User: How does a helical binder grip a surface that mixes oily side chains with charges of both signs? The target is the bacterial protein cytochrome c-553I, and the binder is an 85-residue minibinder.

Target: MARRLRAVATAAAILCGATIGLQAAAQQAQETPSEDELYERPYIGEICGDNVVSRKLYNGARRYGNFCHRCHGEAGLGSSFAPSLVDSLRRLSREQFEDVVVNGRKNLVAGQEKVMPSFGHVTDVVLYREDIYAYLKAVSDGELKPGPLQRGCES

Starting binder: MTFKEELEQLRKNFKQFKKDFKKFKKIAENPGPNFRKEKNKILRLWGRTMKVVLELKEDADPKDLKELDKMEKELTEAFKFAMSV

Co-folded model of the target and the binder:
């Protein structure tokens, strides 16, 4: 009887400690985005209110307006000249987006050629490429609405 | 991070960028099937480094501004090379 009571008390203490540790680790993992998630969703931590954003997202949105908006429409929603980037980013990876911006793309699907020109020679586009992606991905994921942005977050 | 802490981190990142750019230059001498991917990677690293240089120049005193101007010049030359290949 005394040996089993000691074993039960020890097992209970270990189970309590292990259970608390497992929940903390699981909760930490669920609350902390992975490196892959931060890479694919670089807007995480960059939005602090209704269209109130960090310098990163604000700069991305401004370059979008200066270089991309004419063809891809307001907030990447598309136009008669170019497809919705909001829709495209549900399928394109960040790597694919960044490659297309620098090198351009010809789409020959169904024998019809669509051309996205290269912006590799436009320093400002290449410099803010990551931030343009972050802005468009935030709109694509429903974390930003179309419309004016304000700088307000610290980053 | 304070200005001083950001500048110290930038110095480390700039040193690492120069190492990675040296490797990129060798890749560009004999490009393989992954060259577009390697060019994309070096331009990403360039952009992150250059953005920090430009941001710190906004608040730099004259001594630090001289160092930042030198980094900016080197990063501009690296960008010109990367886009020429």
């Amino acid at each position: 009887m005394a040996r089993r009571l000691r074993a039960v008390a020890t097992a209970a203490a270990i189970l309590c400690g292990a259970t608390i540790g497992l929940q903390a680790a699981a909760q930490q993992a669920q609350e902390t985005p992975s490196e892959d998630e931060l890479y694919e969703r670089p807007y995480i931590g960059e939005i602090c209110g209704d269209n109130v954003v960090s310098r990163k997202l604000y700069n991305g949105a401004r370059r979008y307006g200066n270089f991309c908006h004419r063809c891809h429409g307001e907030a990447g929603l598309g136009s008669s000249f170019a497809p919705s980037l909001v829709d495209s980013l549900r399928r394109l990876s960040r790597e694919q987006f960044e490659d297309v911006v620098v090198n351009g793309r010809k789409n020959l699907v169904a024998g019809q050629e669509k051309v996205m020109p290269s912006f590799g020679h436009v320093t400002d586009v290449v410099l803010y490429r990551e931030d343009i992606y972050a802005y468009l991905k935030a709109v694509s994921d429903g974390e930003l609405k179309p419309g004016p942005l304000q700088r307000g977050c610290e980053s | 991070m304070t200005f001083k802490e950001e500048l110290e981190q930038l110095r480390k990142n700039f040193k690492q960028f120069k190492k990675d750019f040296k490797k990129f230059k060798k890749i560009a001498e004999n490009p393989g099937p992954n060259f577009r991917k390697e060019k994309n990677k070096i331009l990403r690293l360039w952009g992150r480094t250059m953005k920090v240089v430009l941001e710190l120049k906004e608040d730099a005193d004259p001594k630090d501004l001289k160092e930042l101007d030198k980094m900016e010049k080197e990063l501009t030359e690296a960008f010109k090379f990367a886009m020429s290949v």

Expert: It has to cover nonpolar groups without leaving nearby charges short of water or partners. The target presents Val102, Thr123, Val126 and Leu127 among acids such as Glu98, Asp99 and Asp131 and bases such as Arg94 and Arg129. The binder meets them with its second helix and part of its third. All structures and outcomes here are computed, not measured.

User: Call the best design so far the parent, and compare each mutant with it. What verdict would you give R48Y+E58A?

Expert: Unfavourable; predicted binding goes down. In the binder's second helix, Arg48 forms a salt bridge with target Glu130, despite lying near the like charge of Arg94, and Glu58 grazes target Arg55. Both charges disappear, which may cost attraction, but the mutant has no reliable placement to show which loss matters.

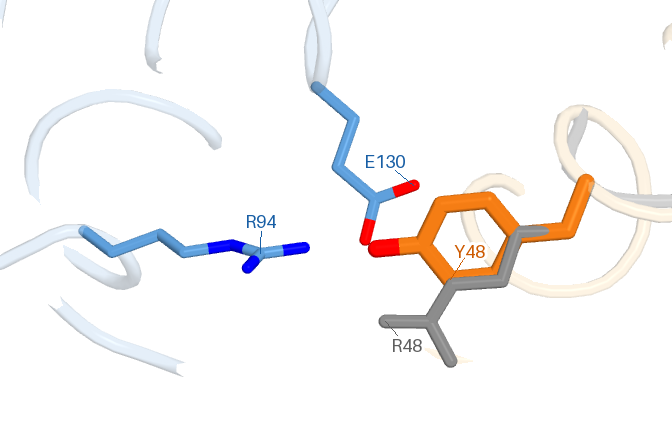
R48Y laid onto the parent's pose near target Arg94 and Glu130, with the old side chain gray, the new one orange and target residues blue. Throughout, dashed lines are the polar contacts of just the one model drawn; only those that persist from model to model count as bonds in the text.

User: How would you describe the impact of K51Q?

Expert: Positive, the prediction says. Binder Lys51, in the second helix, rests against target Leu127 and Tyr128 and pairs with Asp131. Glutamine keeps that packing, trades the salt bridge for a hydrogen bond to Asp131, and adds one to the Leu127 backbone. A neutral amide probably suits this partly oily spot because it costs less to take out of water. This mutant becomes the parent.

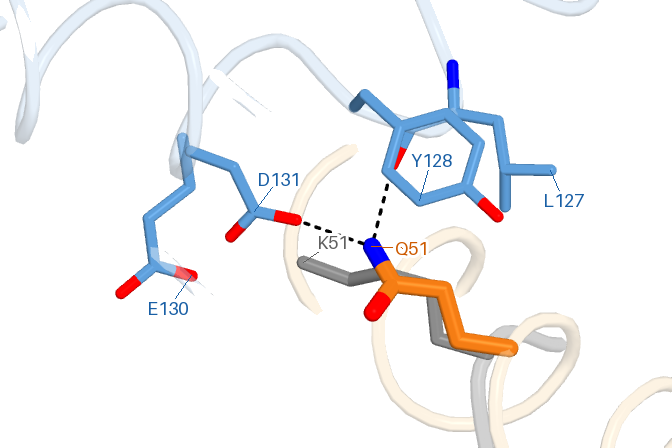
K51Q with target Leu127, Tyr128, Glu130 and Asp131.

User: In which direction does E38D+N40H push binding?

Expert: Sharply downward, as modelled. Both sit in the binder's second helix, where Glu38 has no lasting target contact and Asn40 touches target Glu98 and hydrogen-bonds to Arg129. Aspartate is a poorer helix former than glutamate, but the mutant's position is too uncertain to blame either mutation.

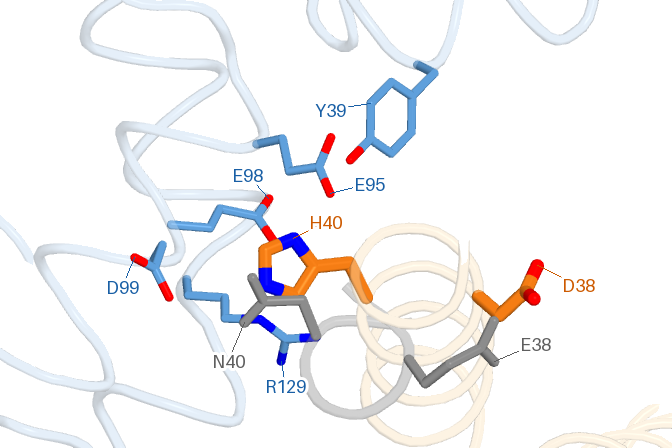
N40H and E38D with target Tyr39, Glu95, Glu98, Asp99 and Arg129.

User: What is the verdict on E29K+G47A?

Expert: Favourable; computed binding goes up. Binder Gly47 only brushes target Leu127, whereas alanine settles a methyl group against it. Alanine also tends to steady a helix, and binder Arg48 is no longer close to target Arg94. Position 29, in the first helix, stays off the interface. That makes G47A the likelier cause, though it is not isolated, and both mutations carry forward.

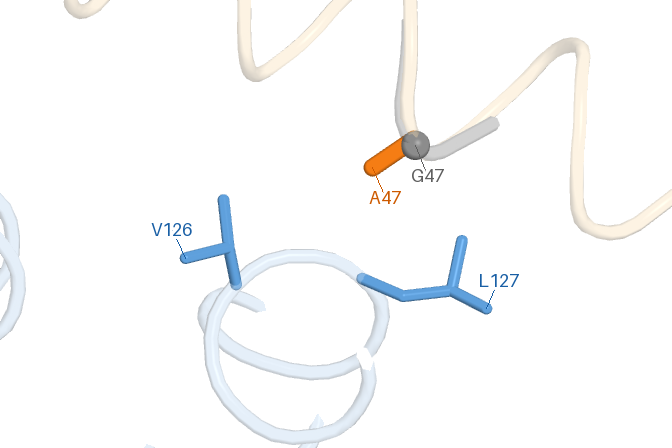
G47A with target Val126 and Leu127.

User: And the impact of A78V?

Expert: Negligible, most likely. Neither alanine nor valine at this third-helix position holds a target contact, so the extra bulk has nothing to grip. Binder Arg48 returns toward target Arg94 and binder Arg44 stops leaning on Glu98, with little net predicted effect. The parent stays.

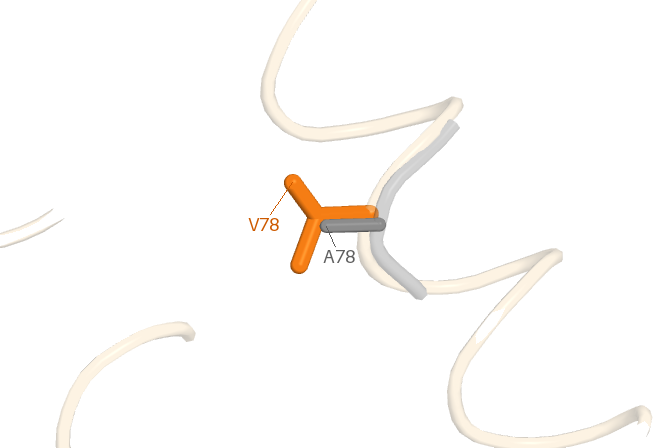
A78V, with no target residue close enough to be drawn.

User: Which way does M1L+E6N+L43F push binding?

Expert: Downward, in the prediction. Binder positions 1 and 6 are off the interface, while Leu43 lies against target Val102 and Val126. Phenylalanine reaches the same valines; elsewhere, binder Met83 gains contact with target His121 and binder Arg44 loses its packing with Glu98. The ring may fit less comfortably than leucine, but the contacts do not settle the cause.

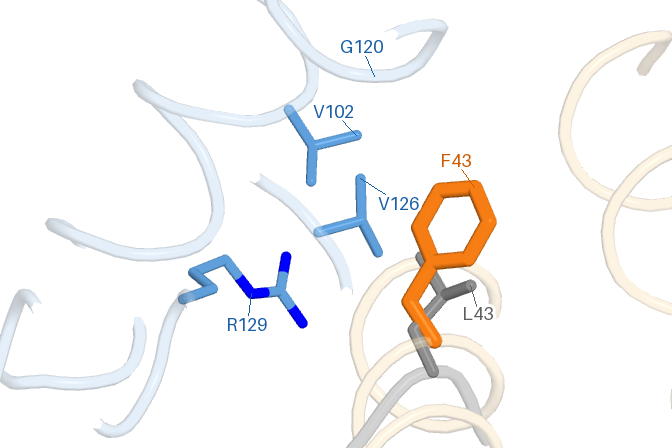
L43F with target Val102, Gly120, Val126 and Arg129.

User: What verdict would you give N13D+R48E+M50K?

Expert: Strongly unfavourable; predicted binding falls a long way. Binder positions 13 and 48 have no stable contact before or after. Lys50 lies against target Leu127 as Met50 does, but brings a charge to an oily surface, a plausible penalty. Binder Asn40 also swaps a hydrogen bond to target Arg129 for one to Asp99, while binder Lys37 and Arg44 lose packing with target Glu95 and Glu98.

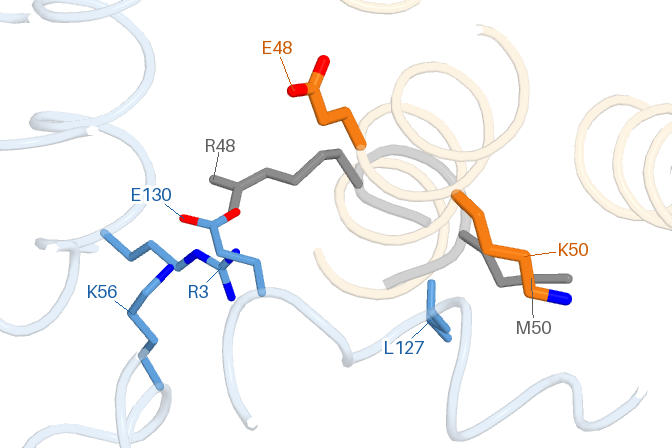
R48E and M50K with target Arg3, Lys56, Leu127 and Glu130.

User: How would you describe the impact of N13Q+R36Y+K37Y?

Expert: Negative, most likely. In the binder's second helix, Arg36 forms a salt bridge with target Asp99 and rests against Asn103; tyrosine only skims Asn103. Tyr37 keeps Lys37's contact with target Glu95, and position 13 stays clear. Removing positive charge beside these acids may explain the predicted drop.

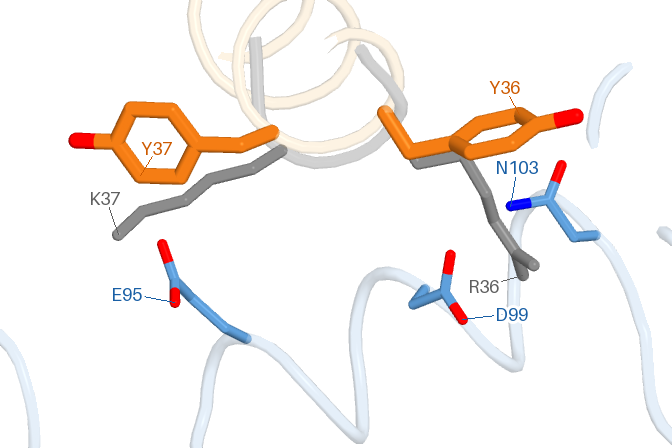
R36Y and K37Y with target Glu95, Asp99 and Asn103.

User: In which direction does W46M+R48W+F79Y push binding?

Expert: Steeply downward, by the model. Binder Trp46 covers target Thr123, Val126 and Leu127, with Phe79 joining from the third helix over Thr123 and Val126; Arg48 has no regular partner. Methionine offers less surface and tyrosine adds a hydroxyl, so the aromatic cover may be spoiled. With no dependable docking for the mutant, that remains an inference.

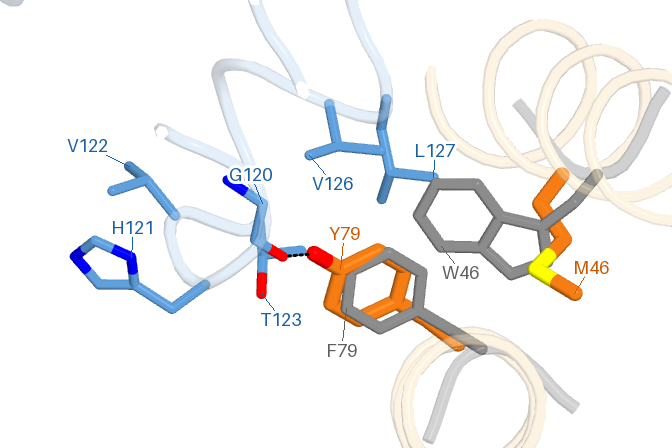
F79Y and W46M with target Gly120, His121, Val122, Thr123, Val126 and Leu127.

User: Your verdict on Q51K+L54A+E58I?

Expert: Unfavourable; modelled binding goes down. Binder Lys51 regains the salt bridge to target Asp131 but gives up the hydrogen bond to the Leu127 backbone. Ala54 loses leucine's faint touch on Leu127, and Ile58 loses glutamate's salt bridge to target Arg55. Binder Arg44 gains one with target Glu95, evidently not enough. The result agrees with the earlier preference for glutamine, though all three mutations may contribute.

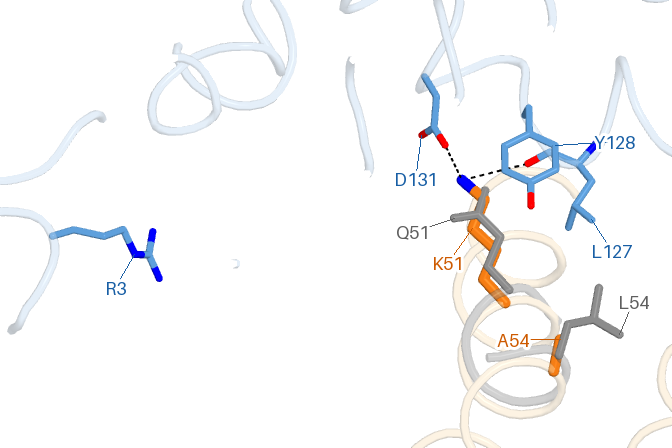
Q51K and L54A with target Arg3, Leu127, Tyr128 and Asp131.

User: What about the impact of N40T+L43Q?

Expert: Very negative in the prediction. The binder replaces Asn40, which hydrogen-bonds to target Arg129, and Leu43, which covers Val102 and Val126. A polar amide is probably a poor partner for valines, and branched threonine is less at home in a helix. The mutant finds no trustworthy arrangement, so its contacts cannot be read.

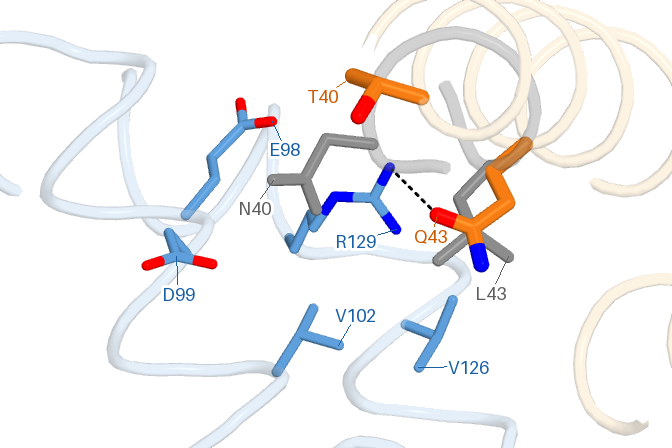
N40T and L43Q with target Glu98, Asp99, Val102, Val126 and Arg129.

User: Which way does N34D+N40H+I42M push binding?

Expert: Upward, as computed. Where binder Asn40 bonds only to target Arg129, histidine hydrogen-bonds to both Asp99 and Arg129 and lies against Asp99 and Val102. Its ring can donate and accept, which may suit a spot between acid and base. Binder positions 34, in a loop, and 42 make no lasting target contact, and Lys37 leaves target Glu95. N40H fares badly alongside E38D in an earlier parent, so its context appears to matter and it cannot take sole credit. All three mutations carry forward.

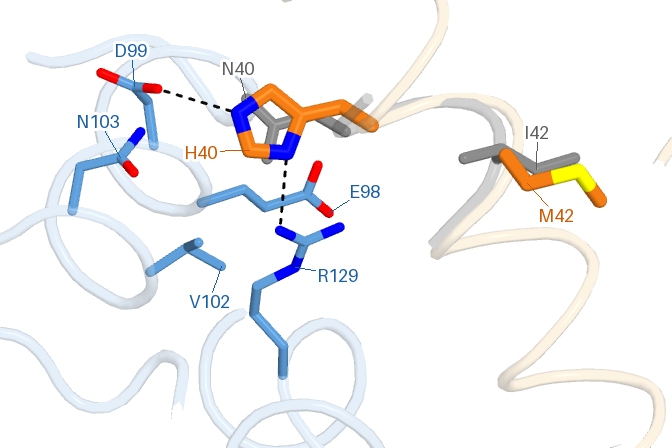
N40H and I42M with target Glu98, Asp99, Val102, Asn103 and Arg129.

User: What verdict would you give H40N+R44V+F79A?

Expert: Strongly unfavourable; predicted binding plunges. Binder Asn40 only grazes histidine's partners. Val44 loses arginine's hydrogen bond to target Tyr39 and salt bridge to Glu98, which the relief from nearby Arg94 and Arg129 apparently does not repay. Ala79 no longer reaches target Thr123 or Val126. The binder shifts: its Met83 moves from target Gly120 onto His121, Thr123 and Val126, and its Glu55 stops packing against target Arg55.

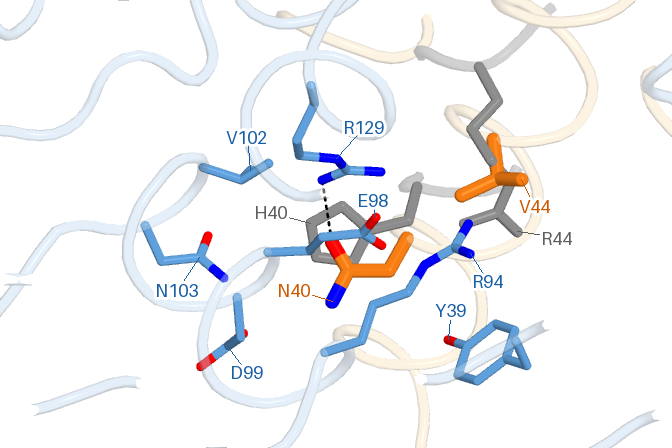
H40N and R44V with target Tyr39, Arg94, Glu98, Asp99, Val102, Asn103 and Arg129.

User: How would you describe the impact of F79W?

Expert: Negative, most likely. Binder Phe79 rests on target Thr123 and Val126, while tryptophan touches Thr123 and His121 and leaves Val126. As the only mutation, it accounts for the predicted loss, probably because the larger ring cannot take the same seat.

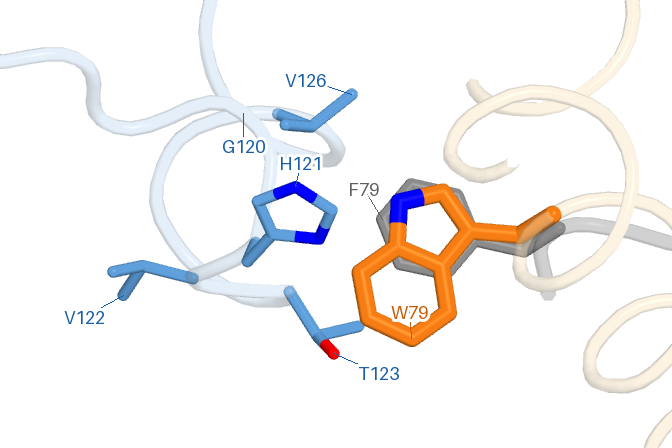
F79W with target Gly120, His121, Val122, Thr123 and Val126.

User: In which direction does E55R+F79L push binding?

Expert: Far downward, the model predicts. Binder Glu55 pairs with target Arg55; an arginine there loses the contact and may be repelled. Binder Leu79 keeps target Thr123 but misses Val126. Binder Trp46 also loses Thr123, and His40 its hydrogen bond to target Arg129, so the disturbance seems to spread beyond either mutation.

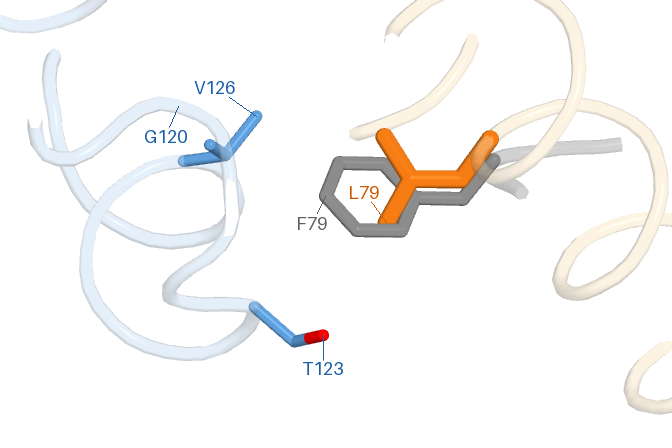
F79L with target Gly120, Thr123 and Val126.

User: What is the verdict on L43K+E55N?

Expert: Strongly unfavourable; computed binding drops steeply. Binder Leu43 sits against target Val126, and lysine would bring a charge to that nonpolar spot, near Arg129. Binder Asn55 cannot form glutamate's salt bridge with target Arg55. Either could hurt, and the model cannot place this mutant with confidence.

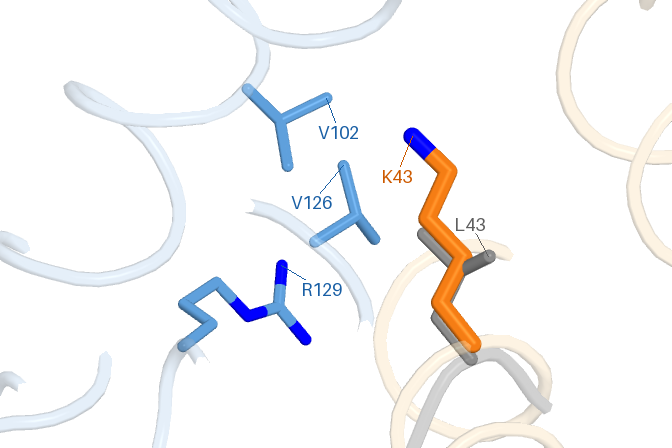
L43K laid onto the parent's pose near target Val102, Val126 and Arg129.

User: Which design is best overall?

Expert: The one carrying E29K+N34D+N40H+I42M+G47A+K51Q. It is predicted to bind far better than the start, with a confidently modelled interface.

Final binder: MTFKEELEQLRKNFKQFKKDFKKFKKIAKNPGPDFRKEKHKMLRLWARTMQVVLELKEDADPKDLKELDKMEKELTEAFKFAMSV

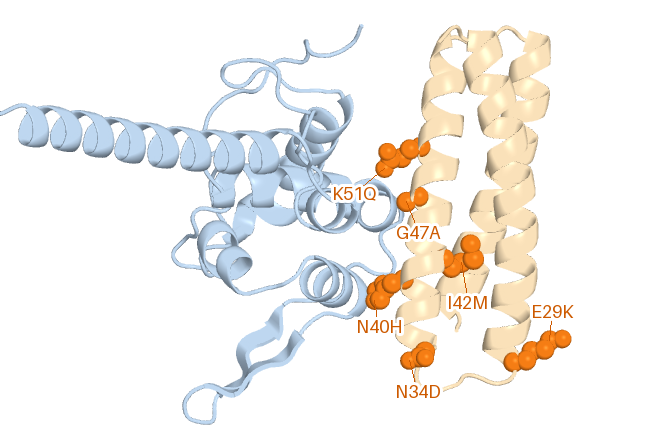
The final complex, with the target pale blue, the binder pale orange and side chains that differ from the start as orange spheres.

User: What does this target want from a binder?

Expert: The predictions favor a closely fitted nonpolar cover for target Thr123, Val126 and Leu127, made of binder Leu43, Trp46, Ala47, Met50 and Phe79, with Met83 beside target Gly120. Around it they favor matched polar groups: binder Arg36 for target Asp99, His40 between Asp99 and Arg129, Arg44 for Tyr39 and Glu98, Gln51 for the Leu127 backbone, and Glu55 and Glu58 for target Arg55.

They argue against polar or charged side chains at binder position 43, a charge at 50, larger or smaller replacements for Phe79, and stripping away the paired charges at the rim. Only the preferences for glutamine over lysine at 51 and phenylalanine over tryptophan at 79 rest on single mutations; the others are inferred from contacts and combined changes.